Nanobody substitutions against a bacterial acylphosphatase

The target is a bacterial acylphosphatase.

Target sequence: MTHRQIQTHVLVTGRVQGVSYRAATRKMALQLNLRGWVRNLPDGRVEAVFAGVEPSVHAMVAWCQRGPLHAAVSDVATARQPIEAFSGFDIRPTPPAPQDPPDAATE

Starting nanobody, numbered sequentially along the chain: EVQLVESGGGLVQPGGSLTLSCAASGFTSDKYLMAWYRQAPGKKRELVAYIFDDGISGYMKSVKGRFTISRDNAKNSVYLQMNSLRAEDTAVYYCAAIGFDTAKLYWGQGTLVTVSS

The predicted pose of the binder on its target:
């Protein structure tokens, strides 16, 4: 019998960058036999995707509420996603910050 | 050194109940996610239930409503109450601890549960 796989997108808000959050997330995800990725966002949040069997994904999300020792998590937002194929669990680069177009009326 | 010792496995008839216990020792100042895994012959080890130090817990779908995980932080012990046992629950059950900050994974030696008529 094959266990049901789910995928959950996670956004972590708080003092969560510069506290080894991404490294700790990867280590915990691998121990829970999850695939996906984690990255820092330019706005100071941490973003992750966890894919695997449902109880392991739920345990991972519960861990994200606390994070590593020096993190101070204020919110964890989750959304279910369609399952994707991942080969492992990666730390991804921070994407570029969104840029507004220059104001055309400026002199 | 973290050590985990399971007990309570045995032979039980379908519909029966068992309580598994896991006594932990050697915990550091870290907090630990405690869990029960199981492995049936020829199958991968699978997460059955988990519990955090504050009592937040969860279960695999096929055992939800039948199994209850609990922990006693003062005794560093975790328990799995298994009710309404079925033949498919036959497996070696392993206690596991995962350090919250270190992510170090520790396993017990396992206890055999056999559900058979």
């Amino acid at each position: 019998m094959t266990h049901r796989q789910i995928q959950t997108h996670v956004l972590v808000t708080g003092r969560v960058q510069g506290v080894s959050y991404r490294a700790a997330t990867r280590k915990m995800a691998l121990q829970l036999n999850l695939r996906g990725w984690v990255r820092n966002l330019p706005d100071g949040r941490v973003e992750a995707v966890f894919a695997g069997v449902e109880p392991s994904v739920h345990a991972m999300v519960a861990w994200c509420q606390r994070g590593p020792l020096h993190a101070a998590v204020s919110d964890v937002a989750t959304a279910r996603q369609p399952i994707e194929a991942f080969s492992g669990f990666d730390i991804r680069p921070t994407p570029p910050a969104p840029q507004d177009p220059p104001d055309a009326a400026t002199e | 050194e973290v050590q985990l010792v399971e007990s309570g496995g045995g032979l039980v008839q379908p519909g029966g109940s068992l309580t598994l216990s896991c006594a932990a020792s050697g915990f550091t100042s870290d907090k630990y996610l405690m869990a029960w895994y199981r492995q049936a012959p020829g199958k991968k080890r699978e997460l059955v239930a988990y519990i955090f130090d504050d009592g937040i817990s969860g279960y695999m779908k096929s055992v939800k409503g039948r199994f209850t995980i609990s922990r006693d932080n003062a005794k560093n012990s975790v328990y799995l109450q298994m009710n309404s046992l079925r033949a498919e629950d036959t497996a070696v059950y392993y206690c596991a601890a995962i350090g919250f900050d270190t992510a170090k994974l520790y396993w017990g030696q396992g206890t055999l549960v056999t559900v058979s008529s």

All structures and binding effects described here are inferred by computation, and none has been measured.

1. Asp54Trp, in the binder's CDR2, is predicted to bind more weakly than the starting design. Asp54 forms a salt bridge with target Arg66, whereas tryptophan only rests against that arginine. The neighbouring binder Asp53 loses its salt bridge to Arg66 as well. Aromatic packing apparently does not repay the lost charge pairing, and the starting design remains the running best.

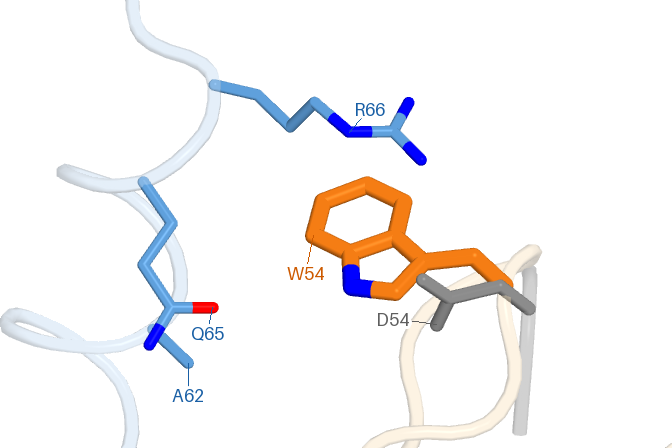
Asp54Trp is shown with the old side chain in gray, the new one in orange, and target Ala62, Gln65 and Arg66 in blue. Here and below, any dashes link polar atoms that lie close in one sampled model; the text goes by what most predictions agree on, which may be fewer bonds.

2. Phe52Tyr, also in CDR2, gives a large predicted loss. Phe52 lies against Ala62 and Trp63 on a target helix, a nonpolar surface that suits a plain aromatic ring. The mutant cannot be placed reliably on the target, so its contacts are unknown, but the cost of burying a hydroxyl there is a plausible cause.

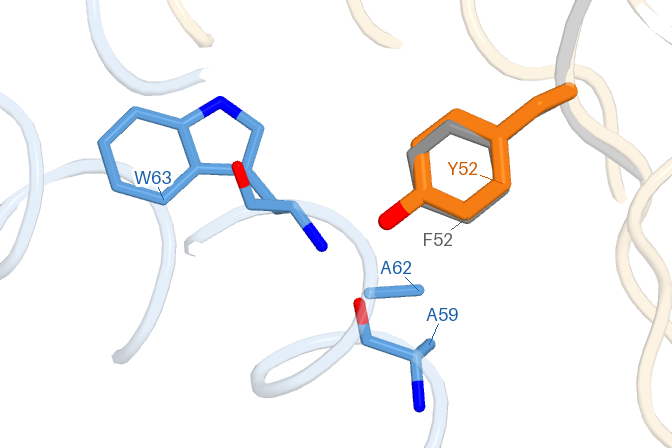
Phe52Tyr is overlaid on the earlier design's pose beside target Ala59, Ala62 and Trp63.

3. With Tyr50Arg in CDR2, predicted binding is much weaker. Tyr50 sits against target His58 and Ala59, earlier along the same helix. Arginine replaces a flat, neutral ring with a flexible, charged chain, and no dependable model of the complex emerges. The ring's fit on this patch probably matters.

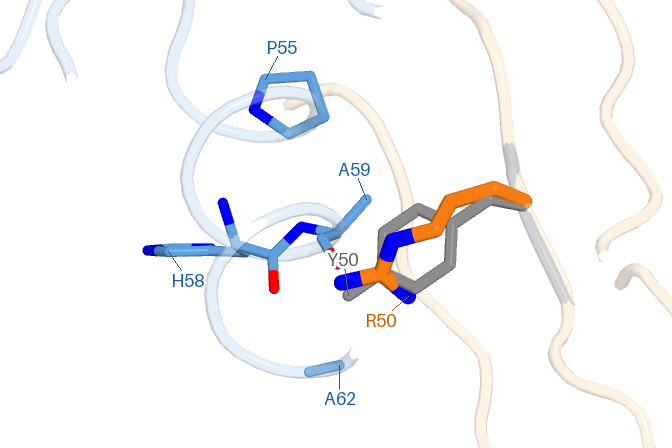
Tyr50Arg is laid onto the earlier pose with target Pro55, His58, Ala59 and Ala62.

4. Ile98His, in CDR3, is expected to be a weaker binder. Histidine keeps isoleucine's contacts with target Met28 and Gln31 and adds a hydrogen bond to Gln31. Elsewhere, binder Met60 comes to touch target Pro55, while binder Asp53 loses its salt bridge to target Arg66. That loss, or a more polar neighbour for the methionine, may outweigh the new contacts. Ile98 stays.

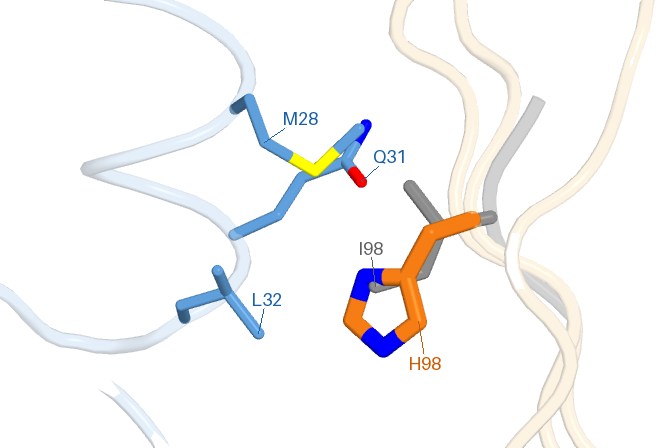
Ile98His is shown beside target Met28, Gln31 and Leu32.

5. Ser29Phe, in CDR1, is predicted to bind more tightly. Neither the serine nor the phenylalanine makes a lasting contact with the target, so the contacts do not explain the result. An indirect effect on the shape of the binder's loops is possible but speculative. Phe29 is carried forward in the new running best.

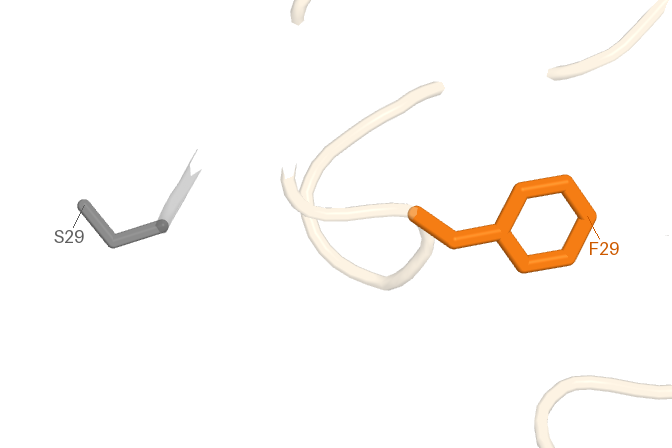
Ser29Phe is shown with the old binder laid onto the new pose and no target residue near enough to draw.

6. Phe100Glu, in CDR3, brings a predicted gain over the running best. The backbone hydrogen bond to target Trp63 survives, and the side chain goes from leaning on target Arg66 to forming a salt bridge with it. A close approach of like charges, binder Lys61 and target Arg4, also disappears. Either electrostatic change could contribute, and Glu100 joins Phe29 in the running best.

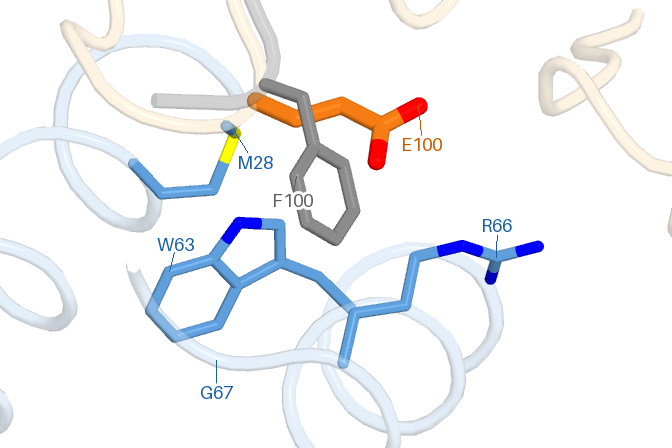
Phe100Glu appears with target Met28, Trp63, Arg66 and Gly67.

7. Ala103Asp, further along CDR3, makes predicted binding much weaker. Ala103 nestles against target Lys27, and its backbone hydrogen-bonds to target Gln31. An acid near a lysine looks attractive on paper, but the mutant has no trustworthy bound arrangement. Perhaps the carboxylate would have to shed water without reaching the lysine's charged tip.

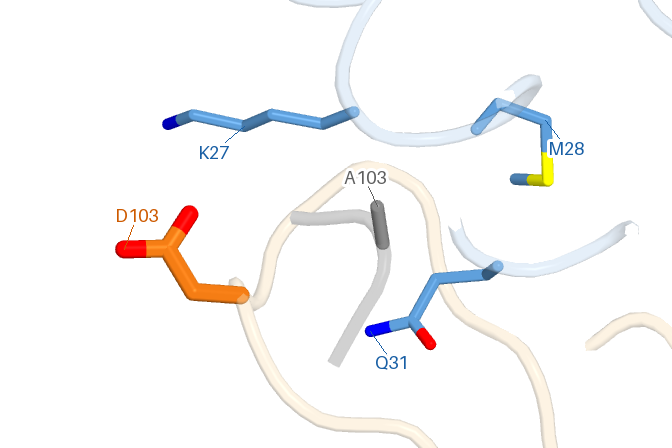
Ala103Asp is superimposed on the earlier pose near target Lys27, Met28 and Gln31.

8. Phe52Arg, in CDR2, is predicted to bind far more weakly. In the running best, Phe52 touches target Ala62, Trp63 and Arg66. The mutant's placement is uncertain, but the chemistry suggests two problems: it removes a ring from a largely nonpolar patch, and it brings a positive charge toward Arg66.

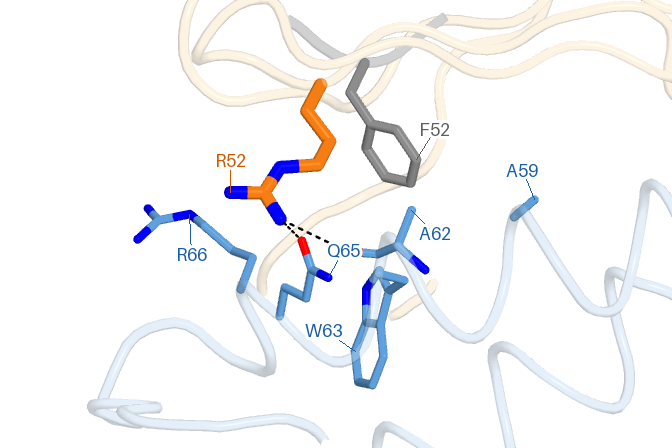
Phe52Arg is drawn with target Ala59, Ala62, Trp63, Gln65 and Arg66.

9. Ser57Phe in CDR2 and Leu105Trp in CDR3 together produce a large predicted loss. Ser57 has no persistent target contact, while Leu105 rests on target Gln31. Both substitutions add considerable bulk, and the resulting complex cannot be modelled with confidence. Crowding is possible, but the loss cannot be assigned to either substitution, and neither is kept.

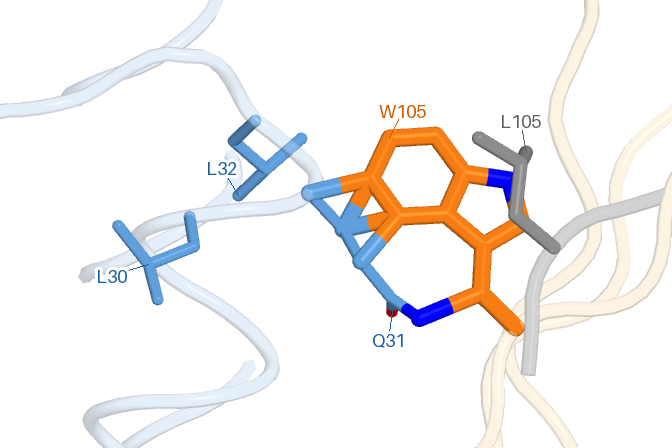
Leu105Trp is shown next to target Leu30, Gln31 and Leu32.

10. Leu105Gln, on its own, is expected to be a much weaker binder. Glutamine is close to leucine in size and could in principle hydrogen-bond with target Gln31, yet no convincing binding mode is found. This suggests that leucine's nonpolar surface is useful, either against the target or in supporting CDR3.

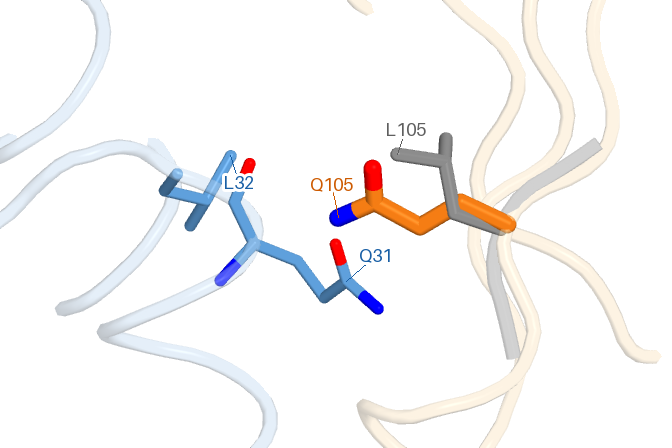
Leu105Gln is placed on the earlier pose beside target Gln31 and Leu32.

11. For Tyr50Trp, in CDR2, predicted binding is far weaker. The side chain facing target His58 and Ala59 remains aromatic, but it grows and loses its hydroxyl, and the binder's position becomes uncertain. Aromatic character alone seems insufficient, so the site may depend on tyrosine's particular shape.

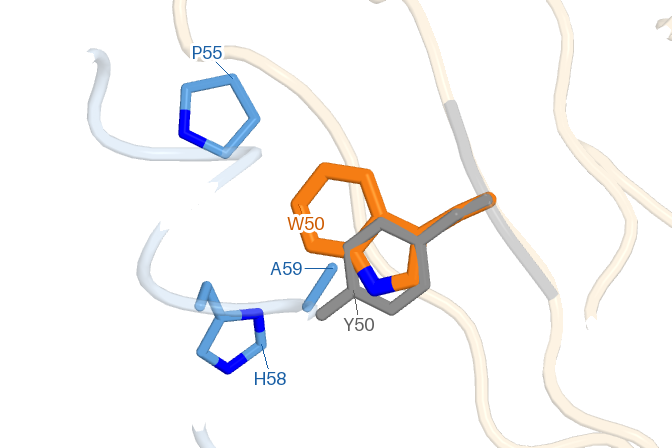
Tyr50Trp is overlaid on the earlier pose with target Pro55, His58 and Ala59.

12. Ile56Arg, in CDR2, leads to a large predicted loss. Ile56 only grazes target Ala62 and Arg66, so little direct packing is at stake, and the mutant offers no reliable structure to inspect. A new positive charge might repel Arg66 or compete for the binder aspartates that pair with it.

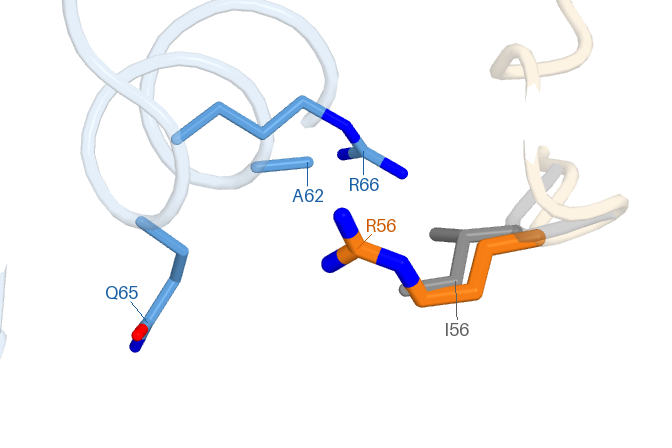
Ile56Arg is laid onto the earlier pose near target Ala62, Gln65 and Arg66.

13. Glu100Leu and Asp101Leu, made together in CDR3, give stronger predicted binding. Leu100 gives up the salt bridge to target Arg66 but lies against that residue and retains the backbone hydrogen bond to target Trp63. Asp101 touches target Leu69 and hydrogen-bonds to its backbone, whereas Leu101 drops that bond and covers both Pro68 and Leu69. A better hydrophobic match to this target loop may outweigh the lost polar contacts, though neither leucine can be credited separately. Both enter the running best alongside Phe29.

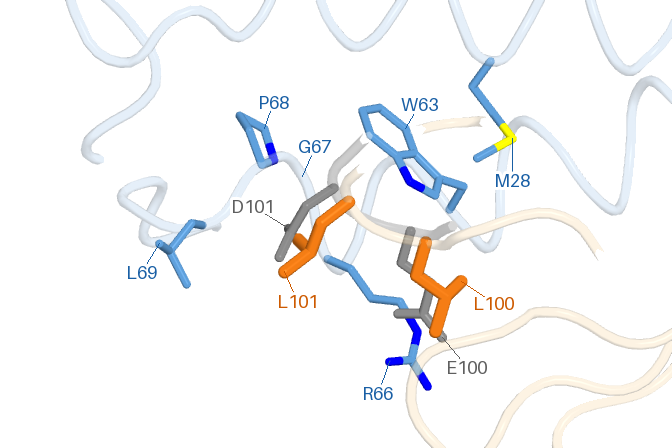
Glu100Leu and Asp101Leu are shown with target Met28, Trp63, Arg66, Gly67, Pro68 and Leu69.

14. Ile98His, now in the CDR3 that carries the new leucines, is predicted to bind much more weakly. Here Ile98 contacts target Met28. Histidine again touches Met28 and Gln31 and hydrogen-bonds to the latter, but the binder shifts and its Ala103 loses contact with Met28. Histidine fares worse in both backgrounds, which suggests that its hydrogen bond comes at the expense of the surrounding fit.

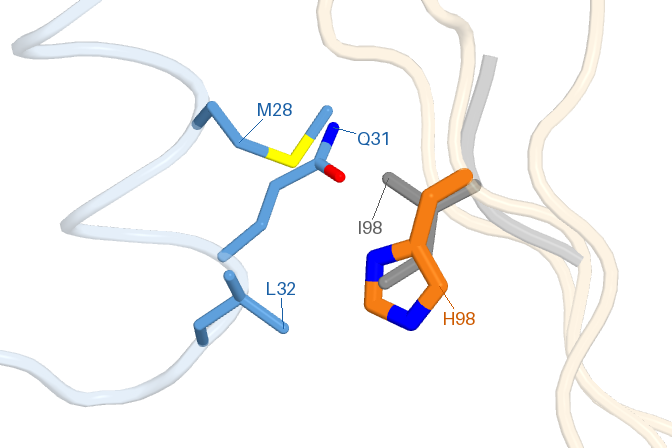
Ile98His is drawn against target Met28, Gln31 and Leu32.

15. Lys31Asp, in the binder's CDR1, leaves predicted binding about the same. Neither side chain engages the target consistently, which probably explains why even a charge reversal makes little difference. The running best keeps Lys31.

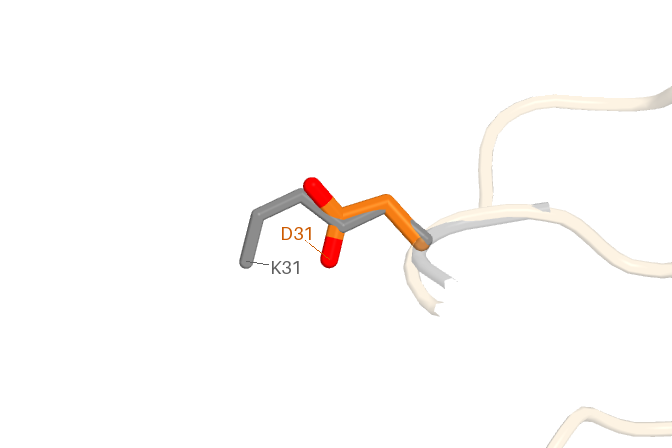
Lys31Asp is shown with no target residue close enough to include.

16. Tyr50Lys with Asp53Gly, both in CDR2, is expected to be a far weaker binder. The pair removes the ring that meets target His58 and Ala59 and an acid that pairs with target Arg66, and the mutant has no well-defined placement. The result agrees with the earlier substitutions at position 50, but it does not reveal what Asp53 contributes by itself.

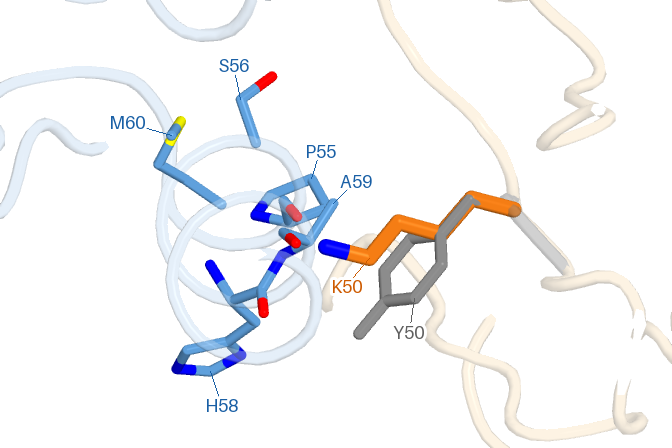
Tyr50Lys is superimposed on the earlier pose with target Pro55, Ser56, His58, Ala59 and Met60.

17. Combining Phe52Tyr in CDR2 with Gly99Ile in CDR3 gives a large predicted loss. Tyr52 preserves the contacts with target Ala62, Trp63 and Arg66 and adds hydrogen bonds to the backbone of target Ala59 and Trp63. Ile99, like glycine, merely brushes target Met28. These contacts do not account for the loss. Phe52Tyr alone is strongly unfavorable in mutant 2, making the hydroxyl a suspect, but replacing a flexible glycine could also strain CDR3.

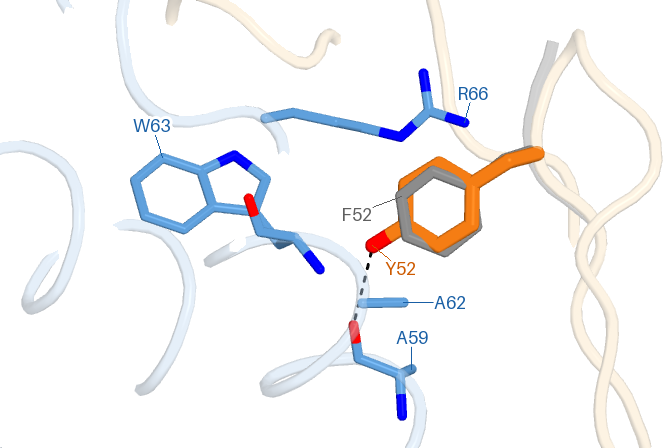
Phe52Tyr appears among target Ala59, Ala62, Trp63 and Arg66.

18. With Tyr50Val, in CDR2, predicted binding is much weaker. Tyrosine's packing against target His58 and Ala59 gives way to glancing contact with Ala59 and Ala62, and the binder adopts a different pose. Valine is probably too short to fill the space that the ring occupies.

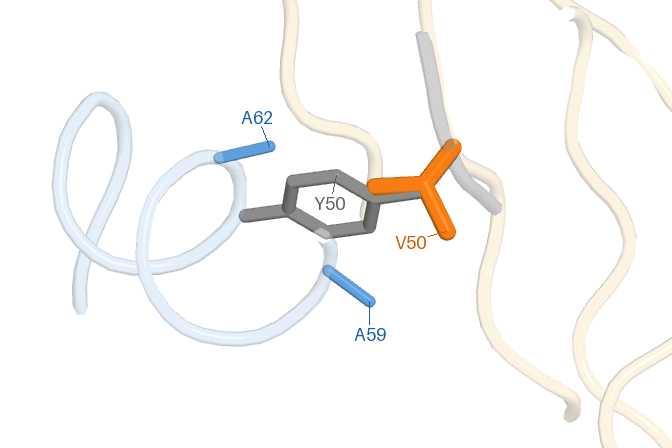
Tyr50Val is shown near target Ala59 and Ala62, with the old binder laid onto the new pose.

19. Ala103Tyr, in CDR3, is predicted to bind about as tightly as the running best. Tyrosine retains alanine's contacts with target Lys27 and Met28 and its backbone hydrogen bond to Gln31, and it also reaches target Ala24 and Trp63. The extra contact brings no clear benefit, so Ala103 stays. Room for a ring suggests that aspartate's problem in mutant 7 is its charge more than its size.

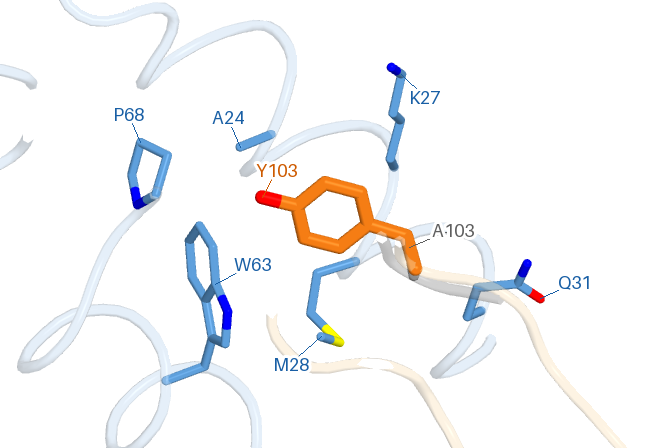
Ala103Tyr is drawn with target Ala24, Lys27, Met28, Gln31, Trp63 and Pro68.

The best design overall is mutant 13, which differs from the start by Ser29Phe, Phe100Leu and Asp101Leu. It is predicted to bind much more tightly than the starting nanobody, and its interface is modelled with confidence.

Final sequence: EVQLVESGGGLVQPGGSLTLSCAASGFTFDKYLMAWYRQAPGKKRELVAYIFDDGISGYMKSVKGRFTISRDNAKNSVYLQMNSLRAEDTAVYYCAAIGLLTAKLYWGQGTLVTVSS

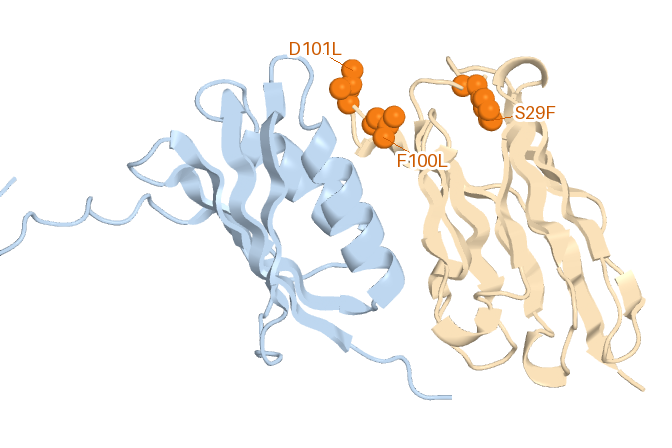
The whole final complex is shown with the target in pale blue, the binder in pale orange and the side chains that differ from the start as orange spheres.

Against this target, the predictions favor a binder that lays Tyr50 and Phe52 along the helix bearing His58, Ala59, Ala62 and Trp63. Every mutant that changes either ring shows a large predicted loss, even when the replacement is aromatic. They also favor acids at binder positions 53 and 54 facing target Arg66, although only Asp54 is tested alone. In the binder's framework, Glu46 hydrogen-bonds to target His3 and Leu47 meets target Pro55 and Ser56, but neither position is varied.

In CDR3, the predictions favor mostly nonpolar side chains: Ile98 on target Met28, Leu105 on target Gln31, and the Leu100 and Leu101 pair across target Arg66, Pro68 and Leu69. Glutamate also improves on phenylalanine at position 100, and position 103 accepts alanine or tyrosine. These alternatives preserve the backbone hydrogen bonds to target Trp63 and Gln31. Binder Phe29 is favored too, for reasons the contacts leave open.

The predictions argue against arginine at binder position 56, histidine at 98, aspartate at 103 and glutamine at 105. They also caution against choosing a substitution just because it adds a hydrogen bond, since the mutants that gain them at positions 52 and 98 are all expected to bind more weakly.